Q: What surface of the target does this nanobody cover?

A: The target is a bacterial YCII-related domain-containing protein, and the site is a helical stretch with neighbouring loops, where leucines lie among charged and polar side chains. Every structure and binding effect described here is computed, not measured.

Q: The target sequence is: MSKKYVMWGSYCDQVLEKRTPHRQDHLDNLQALKNNGQLITIGPTQNLQKVFAVYVADTEAEARSLIEADPYWQHQIWTEYEIYEWVQVF

The starting nanobody is: QVQLVESGGGLVQAGGSLRLSCAASGFTISGYIMAWFRRAPGKEREFVAAILGGDGSTFYTDSVKGRFTISRDHAKNTVSLQMNSLRPEDTAVYYCATDGIYSLKQYWGQGTRVTVSA

The two are predicted to dock like this:
Amino acid sequence: MSKKYVMWGSYCDQVLEKRTPHRQDHLDNLQALKNNGQLITIGPTQNLQKVFAVYVADTEAEARSLIEADPYWQHQIWTEYEIYEWVQVF
Amino acid sequence: QVQLVESGGGLVQAGGSLRLSCAASGFTISGYIMAWFRRAPGKEREFVAAILGGDGSTFYTDSVKGRFTISRDHAKNTVSLQMNSLRPEDTAVYYCATDGIYSLKQYWGQGTRVTVSA
Repeated sequence: MSKKYVMWGSYCDQVLEKRTPHRQDHLDNLQALKNNGQLITIGPTQNLQKVFAVYVADTEAEARSLIEADPYWQHQIWTEYEIYEWVQVF
Repeated sequence: QVQLVESGGGLVQAGGSLRLSCAASGFTISGYIMAWFRRAPGKEREFVAAILGGDGSTFYTDSVKGRFTISRDHAKNTVSLQMNSLRPEDTAVYYCATDGIYSLKQYWGQGTRVTVSA
């Protein structure tokens, strides 16, 4: 039974510059996850300090694997995150 | 049909100025991050400047701070890059881009060439 996991993560300093070589790979990964039903939504805060995302996975370990396979995690564009199992009401 | 069309490039001597313009169609720029990137010969594309859709905050790569100014005109739906005190190392093709707002896709213009002679 699939569950939903909220990711609340942090971007590195100078994110607009540092993400440049990895941004297309990141967007390609997000599109693949969305096509597979593994990502519901993702976006940064207005000030570009935080990312909010909702992943679909069977376990927290699987959700962490999806987050940590992202090029932004692998290249330290995302520097840390919190994860929470989430119950969608609306 | 999102389109971004850059203009204003050209040849200029070091110390000179150019103003680049980016006309956006198919969306309204006011809610989106708009950015300028550049690609120098033989190099990867690099970030130059951005303006945030909300409060209009601006960001610049270190090498252009104090020389380049990004701005936007909501009535004309355009983003501009004022480039002052140009240096030969600013020579590149300059691209206007959105920050992946539509369906997780990046949209890029065709680019405008800037050549700064010594």

Numbering runs sequentially along each chain rather than by an antibody scheme, and all edits are to the nanobody. The first step is D99S, in CDR3, the third binding loop. What does removing that acid do?

A: The starting design has no reliable placement on the target, so D99 has no contacts to point to. The edit is predicted to diminish binding. The variant cannot be placed either, leaving the loss unexplained, and the starting design remains the parent sequence, the best so far on which each step builds.

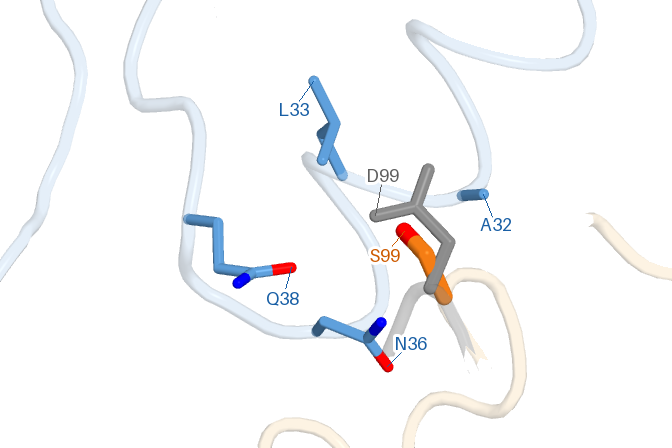
D99S, with the old binder laid onto the new pose, shows the old side chain in gray, the new one in orange and target A32, L33, N36 and Q38 in blue. Each close-up shows one of several predicted models, with close polar atoms joined by dashes; the text counts only contacts that most of the models share.

Q: What about T98E, which adds an acid next door in CDR3?

A: T98 likewise has no assignable partner. Predicted affinity is about unchanged, and E98 finds no consistent contact with the target. The edit is not kept.

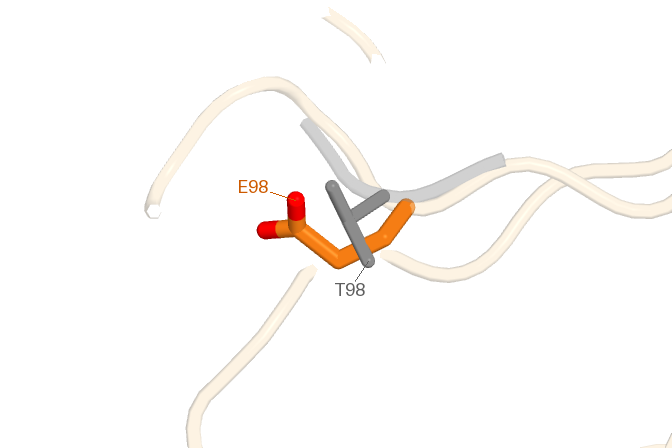
T98E is shown with no target residue close enough to draw.

Q: And D99E with S103Q, lengthening two CDR3 side chains?

A: Neither old residue has defined contacts. The pair is expected to make little difference. The nanobody still lacks a dependable docking position, and the parent sequence stays as it is.

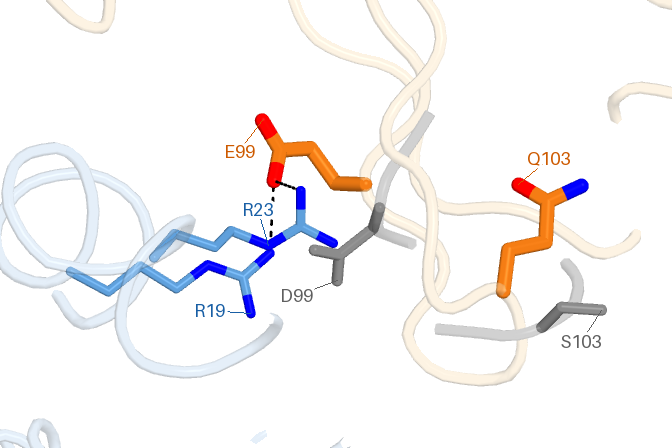
D99E and S103Q appear with target R19 and R23.

Q: Suppose S103Q comes with G100L instead, also in CDR3?

A: Again there are no earlier contacts to compare. This pair is predicted to boost binding, and both edits enter the parent sequence. The nanobody now takes a defined position, although L100 has no lasting partner and Q103 only grazes target Q31. Replacing a flexible glycine may restrict the loop to a useful shape, but G100L is not tested alone.

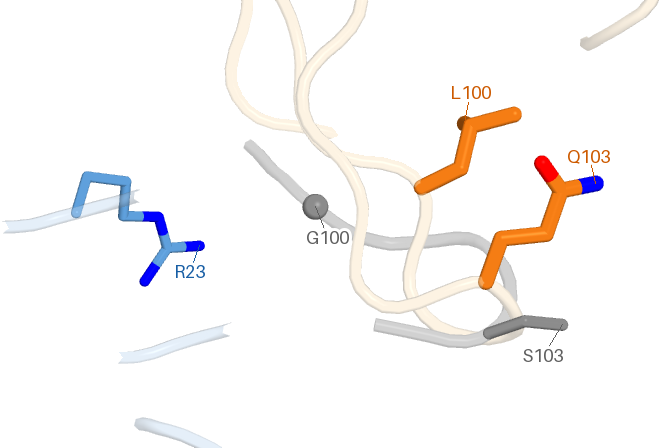
G100L and S103Q are drawn with target R23.

Q: Next come G53Q in CDR2 and D99Q. What do they replace?

A: In the parent sequence, the backbone of G53 hydrogen-bonds to target Q46, while D99 forms salt bridges, pairings of opposite charges, with target R19 and R23. The result is a large predicted loss, and both edits are dropped. No reliable placement survives. A neutral amide cannot replace the acid's charge, and a side chain at 53 may strain the loop, so either could be responsible.

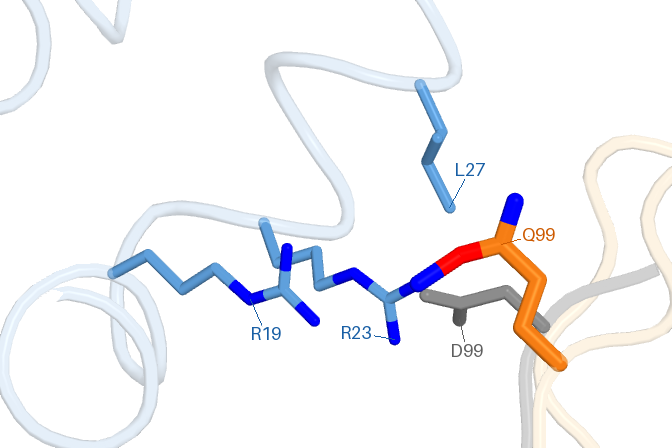
D99Q is shown beside target R19, R23 and L27.

Q: What happens with D99T alone?

A: It replaces the same acid that pairs with the two target arginines. Predicted affinity decreases sharply, so D99 stays. The variant has no settled binding position. With only one edit involved, this suggests that the negative charge helps anchor the nanobody, although threonine's branched shape may also disturb the loop.

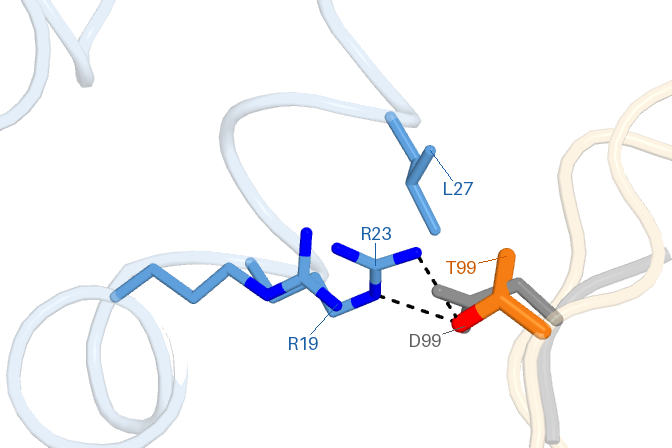
D99T appears with target R19, R23 and L27.

Q: How do L52V in CDR2 and Q106D in CDR3 fare?

A: Beforehand, L52 rests against target N47 and L48, and Q106 against target R23. Together the edits are expected to help, and both are carried forward. The smaller V52 keeps the contact with L48, while D106 makes a salt bridge to R23. Giving that arginine another acidic partner is a plausible reason, though the valine's share cannot be separated.

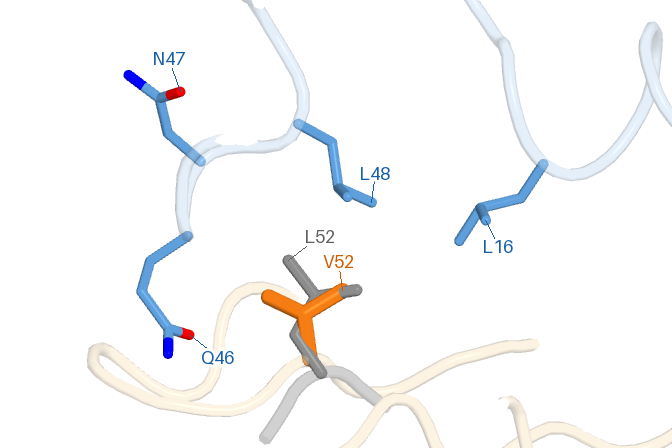
L52V is drawn among target L16, Q46, N47 and L48.

Q: What about L104G with D106N, both in CDR3?

A: L104 lies against target L30 and Q31, and D106 pairs with target R23. These edits are predicted to diminish binding greatly and are discarded. The complex no longer has a trustworthy arrangement. Glycine removes the leucine's hydrophobic surface, and asparagine keeps roughly the aspartate's shape without its charge, so two holds on the helical surface probably go at once.

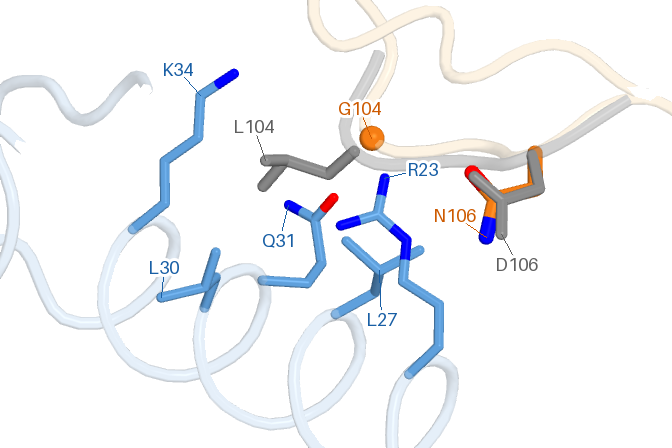
L104G and D106N are laid onto the earlier design's pose, with target R23, L27, L30, Q31 and K34.

Q: Moving to CDR1, what does I33W do?

A: I33 sits against target L16 and L48. Predicted affinity decreases, so the parent sequence keeps its isoleucine. W33 touches both leucines and also reaches target R19, so the contacts alone do not explain the loss. Perhaps the large ring fits awkwardly where isoleucine already fills the space.

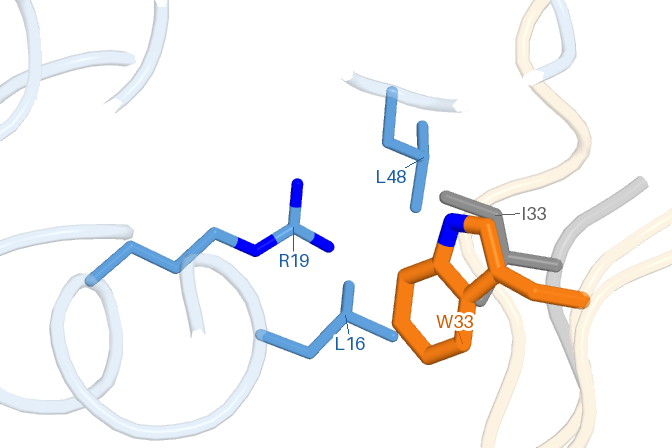
I33W is shown with target L16, R19 and L48.

Q: And Y102G, which strips an aromatic side chain from CDR3?

A: Y102 has no persistent contact with the target. The step brings a predicted gain and joins the parent sequence. G102 has no regular partner either, so any explanation is indirect: glycine may let the loop turn more comfortably between the residues that do touch the target.

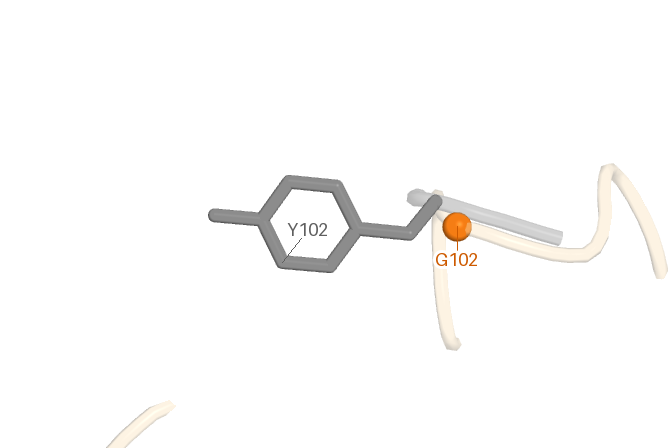
Y102G appears without any target residue near enough to draw.

Q: The next step combines G54K in CDR2 with D99E. How does that go?

A: The G54 backbone hydrogen-bonds to target Q46, and D99 bridges target R19 and R23 while also leaning on R23. Predicted affinity increases, and both edits are kept. E99 preserves those arginine contacts, whereas K54 only brushes Q46. Elsewhere, nanobody F59 gains contact with target L48 as nanobody I33 loses it. The longer acid may let the interface settle differently while retaining its charge pairing, but neither edit can take sole credit.

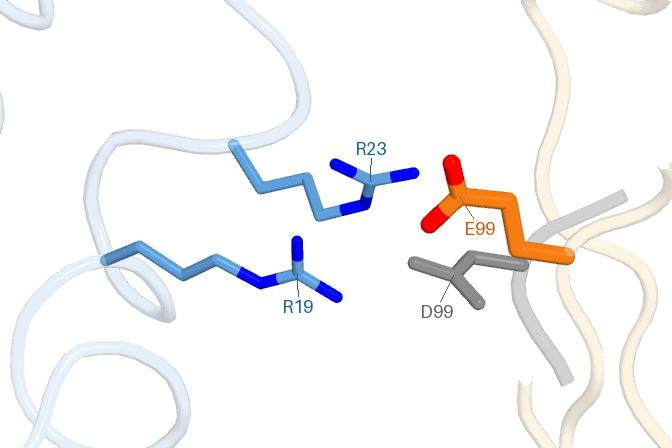
D99E is drawn with target R19 and R23.

Q: What if CDR3 takes two aromatic residues, L104Y and K105W?

A: L104 still nestles against target L30 and Q31, while K105 makes only glancing contact with target L27. The pair is expected to hurt badly and is not adopted. The nanobody cannot be positioned with confidence. The rings may be too bulky for this part of the helix, although it is unclear which matters more.

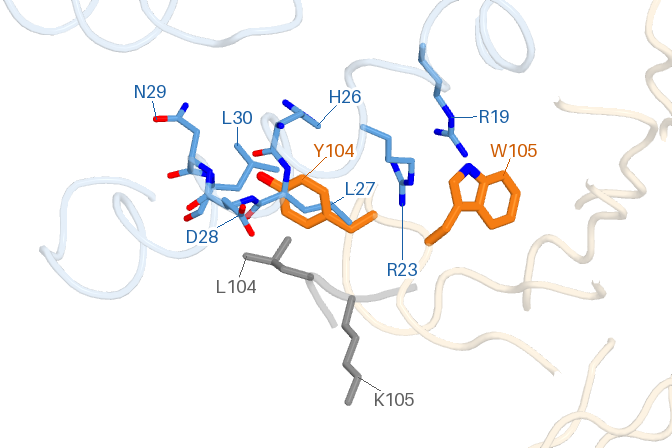
L104Y and K105W are laid onto the earlier design's pose, with target residues including R23, H26, L27 and L30.

Q: I33W now comes up again, on the current parent sequence. What is the prediction?

A: Here I33 only skims target L16 and R19. This time tryptophan is predicted to boost binding, and it is retained. W33 presses against target L16 and L48. Nanobody V52 gains contact with target N47, and the K54 backbone hydrogen-bonds to target Q46. In exchange, nanobody F59 leaves both leucines and E99 loses its bridge to target R19. The intervening edits seem to have left room that a larger side chain can fill, which would explain why the same edit has opposite effects in the two backgrounds.

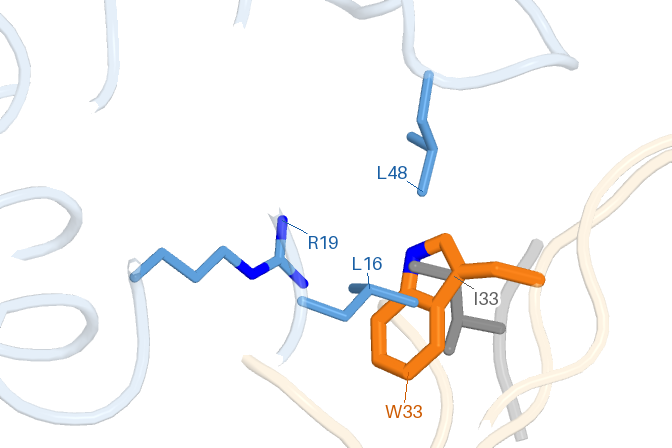
I33W in this background is shown with target L16, R19 and L48.

Q: What about two tyrosines in CDR2, G53Y and F59Y?

A: G53 lightly touches target Q46, and F59 now rests on target Q14. A large predicted loss follows, so the parent sequence is unchanged. Y53 still only grazes Q46, and Y59 lies against target L16. Although nanobody D106 adds packing against target R23, W33 loses target L48, and V52 loses both N47 and L48. The added bulk plausibly lifts the nanobody off that target loop.

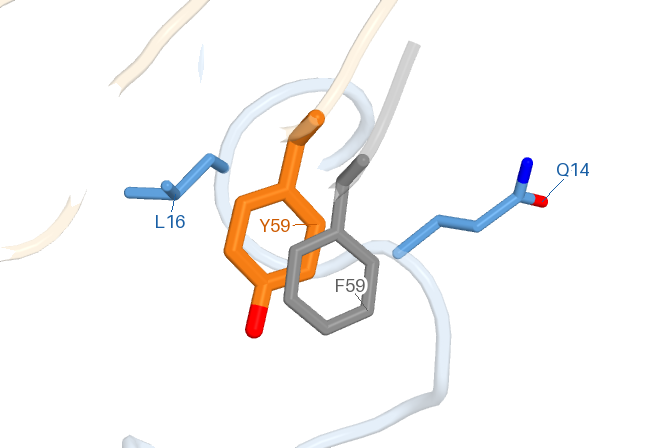
F59Y appears beside target Q14 and L16.

Q: And F59I together with E99M?

A: These replace the ring on target Q14 and the acid paired with target R23. Predicted affinity decreases steeply, and neither edit is kept. No dependable binding position remains. Methionine is similar to glutamate in length but uncharged, so the result fits the other losses on neutralising position 99, though removing the ring may contribute.

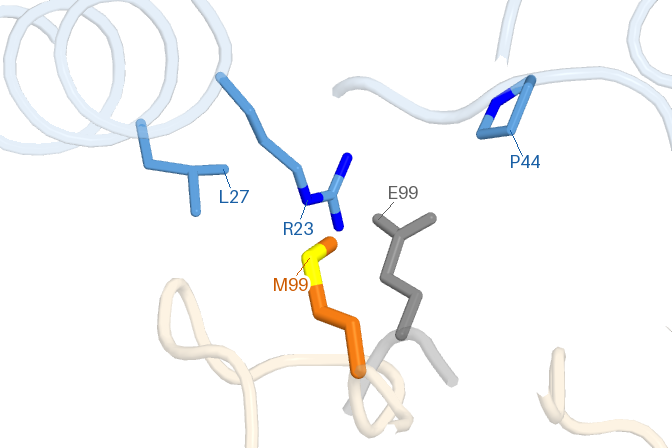
E99M is drawn with target R23, L27 and P44.

Q: W33L and V52I keep both positions hydrophobic. How do they compare?

A: W33 contacts target L16 and L48, and V52 contacts target N47 and L48. The edits are expected to hurt and are set aside. L33 reaches only L16, I52 holds only L48, and the nanobody's K54 backbone loses its bond to target Q46. Nanobody F59 regains both leucines and E99 regains target R19, apparently without making up the difference. Shape seems to matter here as well as hydrophobicity.

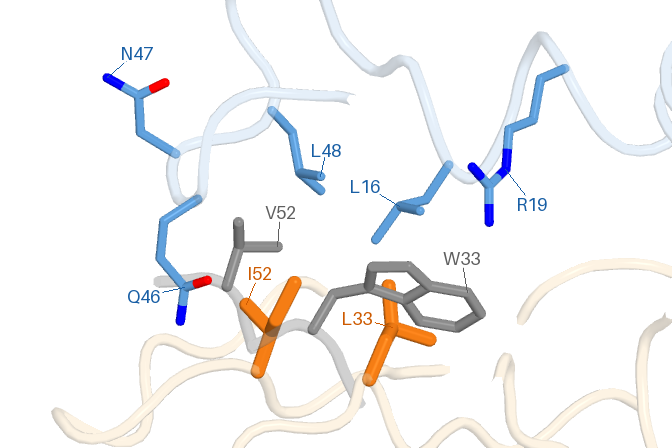
W33L and V52I are shown with target L16, R19, Q46, N47 and L48.

Q: What if V52I is paired with W33E instead?

A: The starting contacts are the same, with W33 on the two target leucines and V52 on target N47 and L48. This pair is predicted to diminish binding severely and is rejected. E33 forms a salt bridge with target R19, I52 touches L48, and the nanobody shifts. Its D55 replaces K54 as the hydrogen-bond partner of target Q46, while F59 settles on target L16 and D106 packs closer to target R23. Since the previous step also has V52I, the deeper loss points to glutamate, whose charge probably suits the leucine patch poorly despite the new salt bridge.

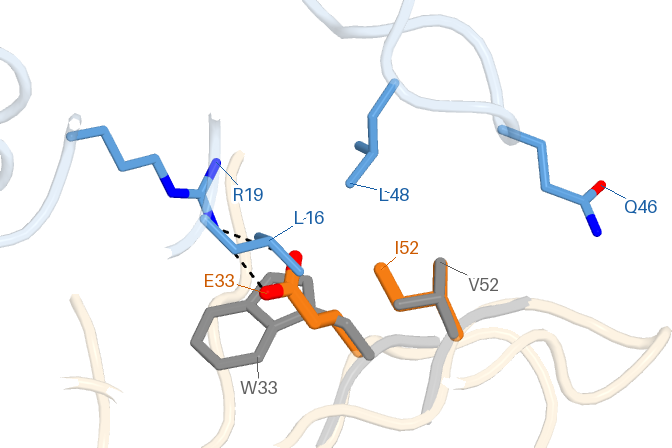
W33E and V52I, with the old binder laid onto the new pose, appear with target L16, R19, Q46 and L48.

Q: Which design comes out best overall?

A: The one carrying I33W, L52V, G54K, D99E, G100L, Y102G, S103Q and Q106D. It shows a large predicted gain over the start, with a confidently modelled interface. Its sequence is: QVQLVESGGGLVQAGGSLRLSCAASGFTISGYWMAWFRRAPGKEREFVAAIVGKDGSTFYTDSVKGRFTISRDHAKNTVSLQMNSLRPEDTAVYYCATELIGQLKDYWGQGTRVTVSA

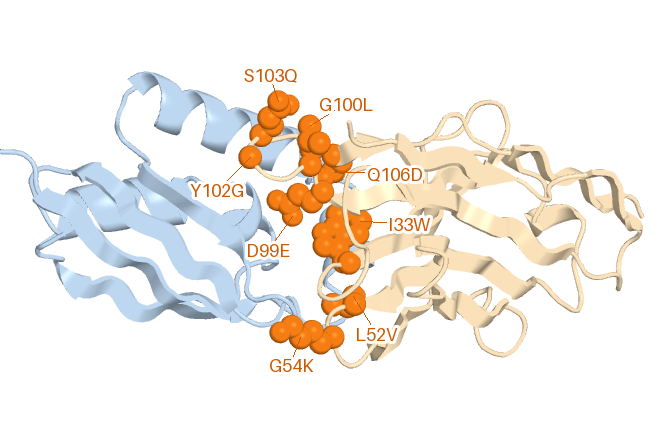
The whole final complex shows the target in pale blue and the binder in pale orange, with side chains that differ from the start as orange spheres.

Q: So what does this target want from a binder?

A: The predictions favor acids at nanobody positions 99 and 106, both facing target R23. They also favor hydrophobic cover for target L16 and L48, supplied by a compact V52 and by W33, although tryptophan helps only in the later background. Leucine at 104 suits target L30 and Q31, and F59 rests on target Q14, while the backbone at 54 bonds to target Q46.

The unedited framework contributes too: F37 meets target T20, F47 lies on target L16 and E17, the Y60 backbone bonds to target Q14, and T61 bonds to target E17. Nanobody positions 100 and 102 may matter through loop shape rather than contact.

The predictions argue most clearly against a neutral residue at 99 and an acid at 33. Paired edits also caution against neutralising 106, adding bulk at 53 or 105, and replacing F59 or L104. What they favor overall is charge pairing at the target's R23 combined with a close hydrophobic fit over the nearby leucines.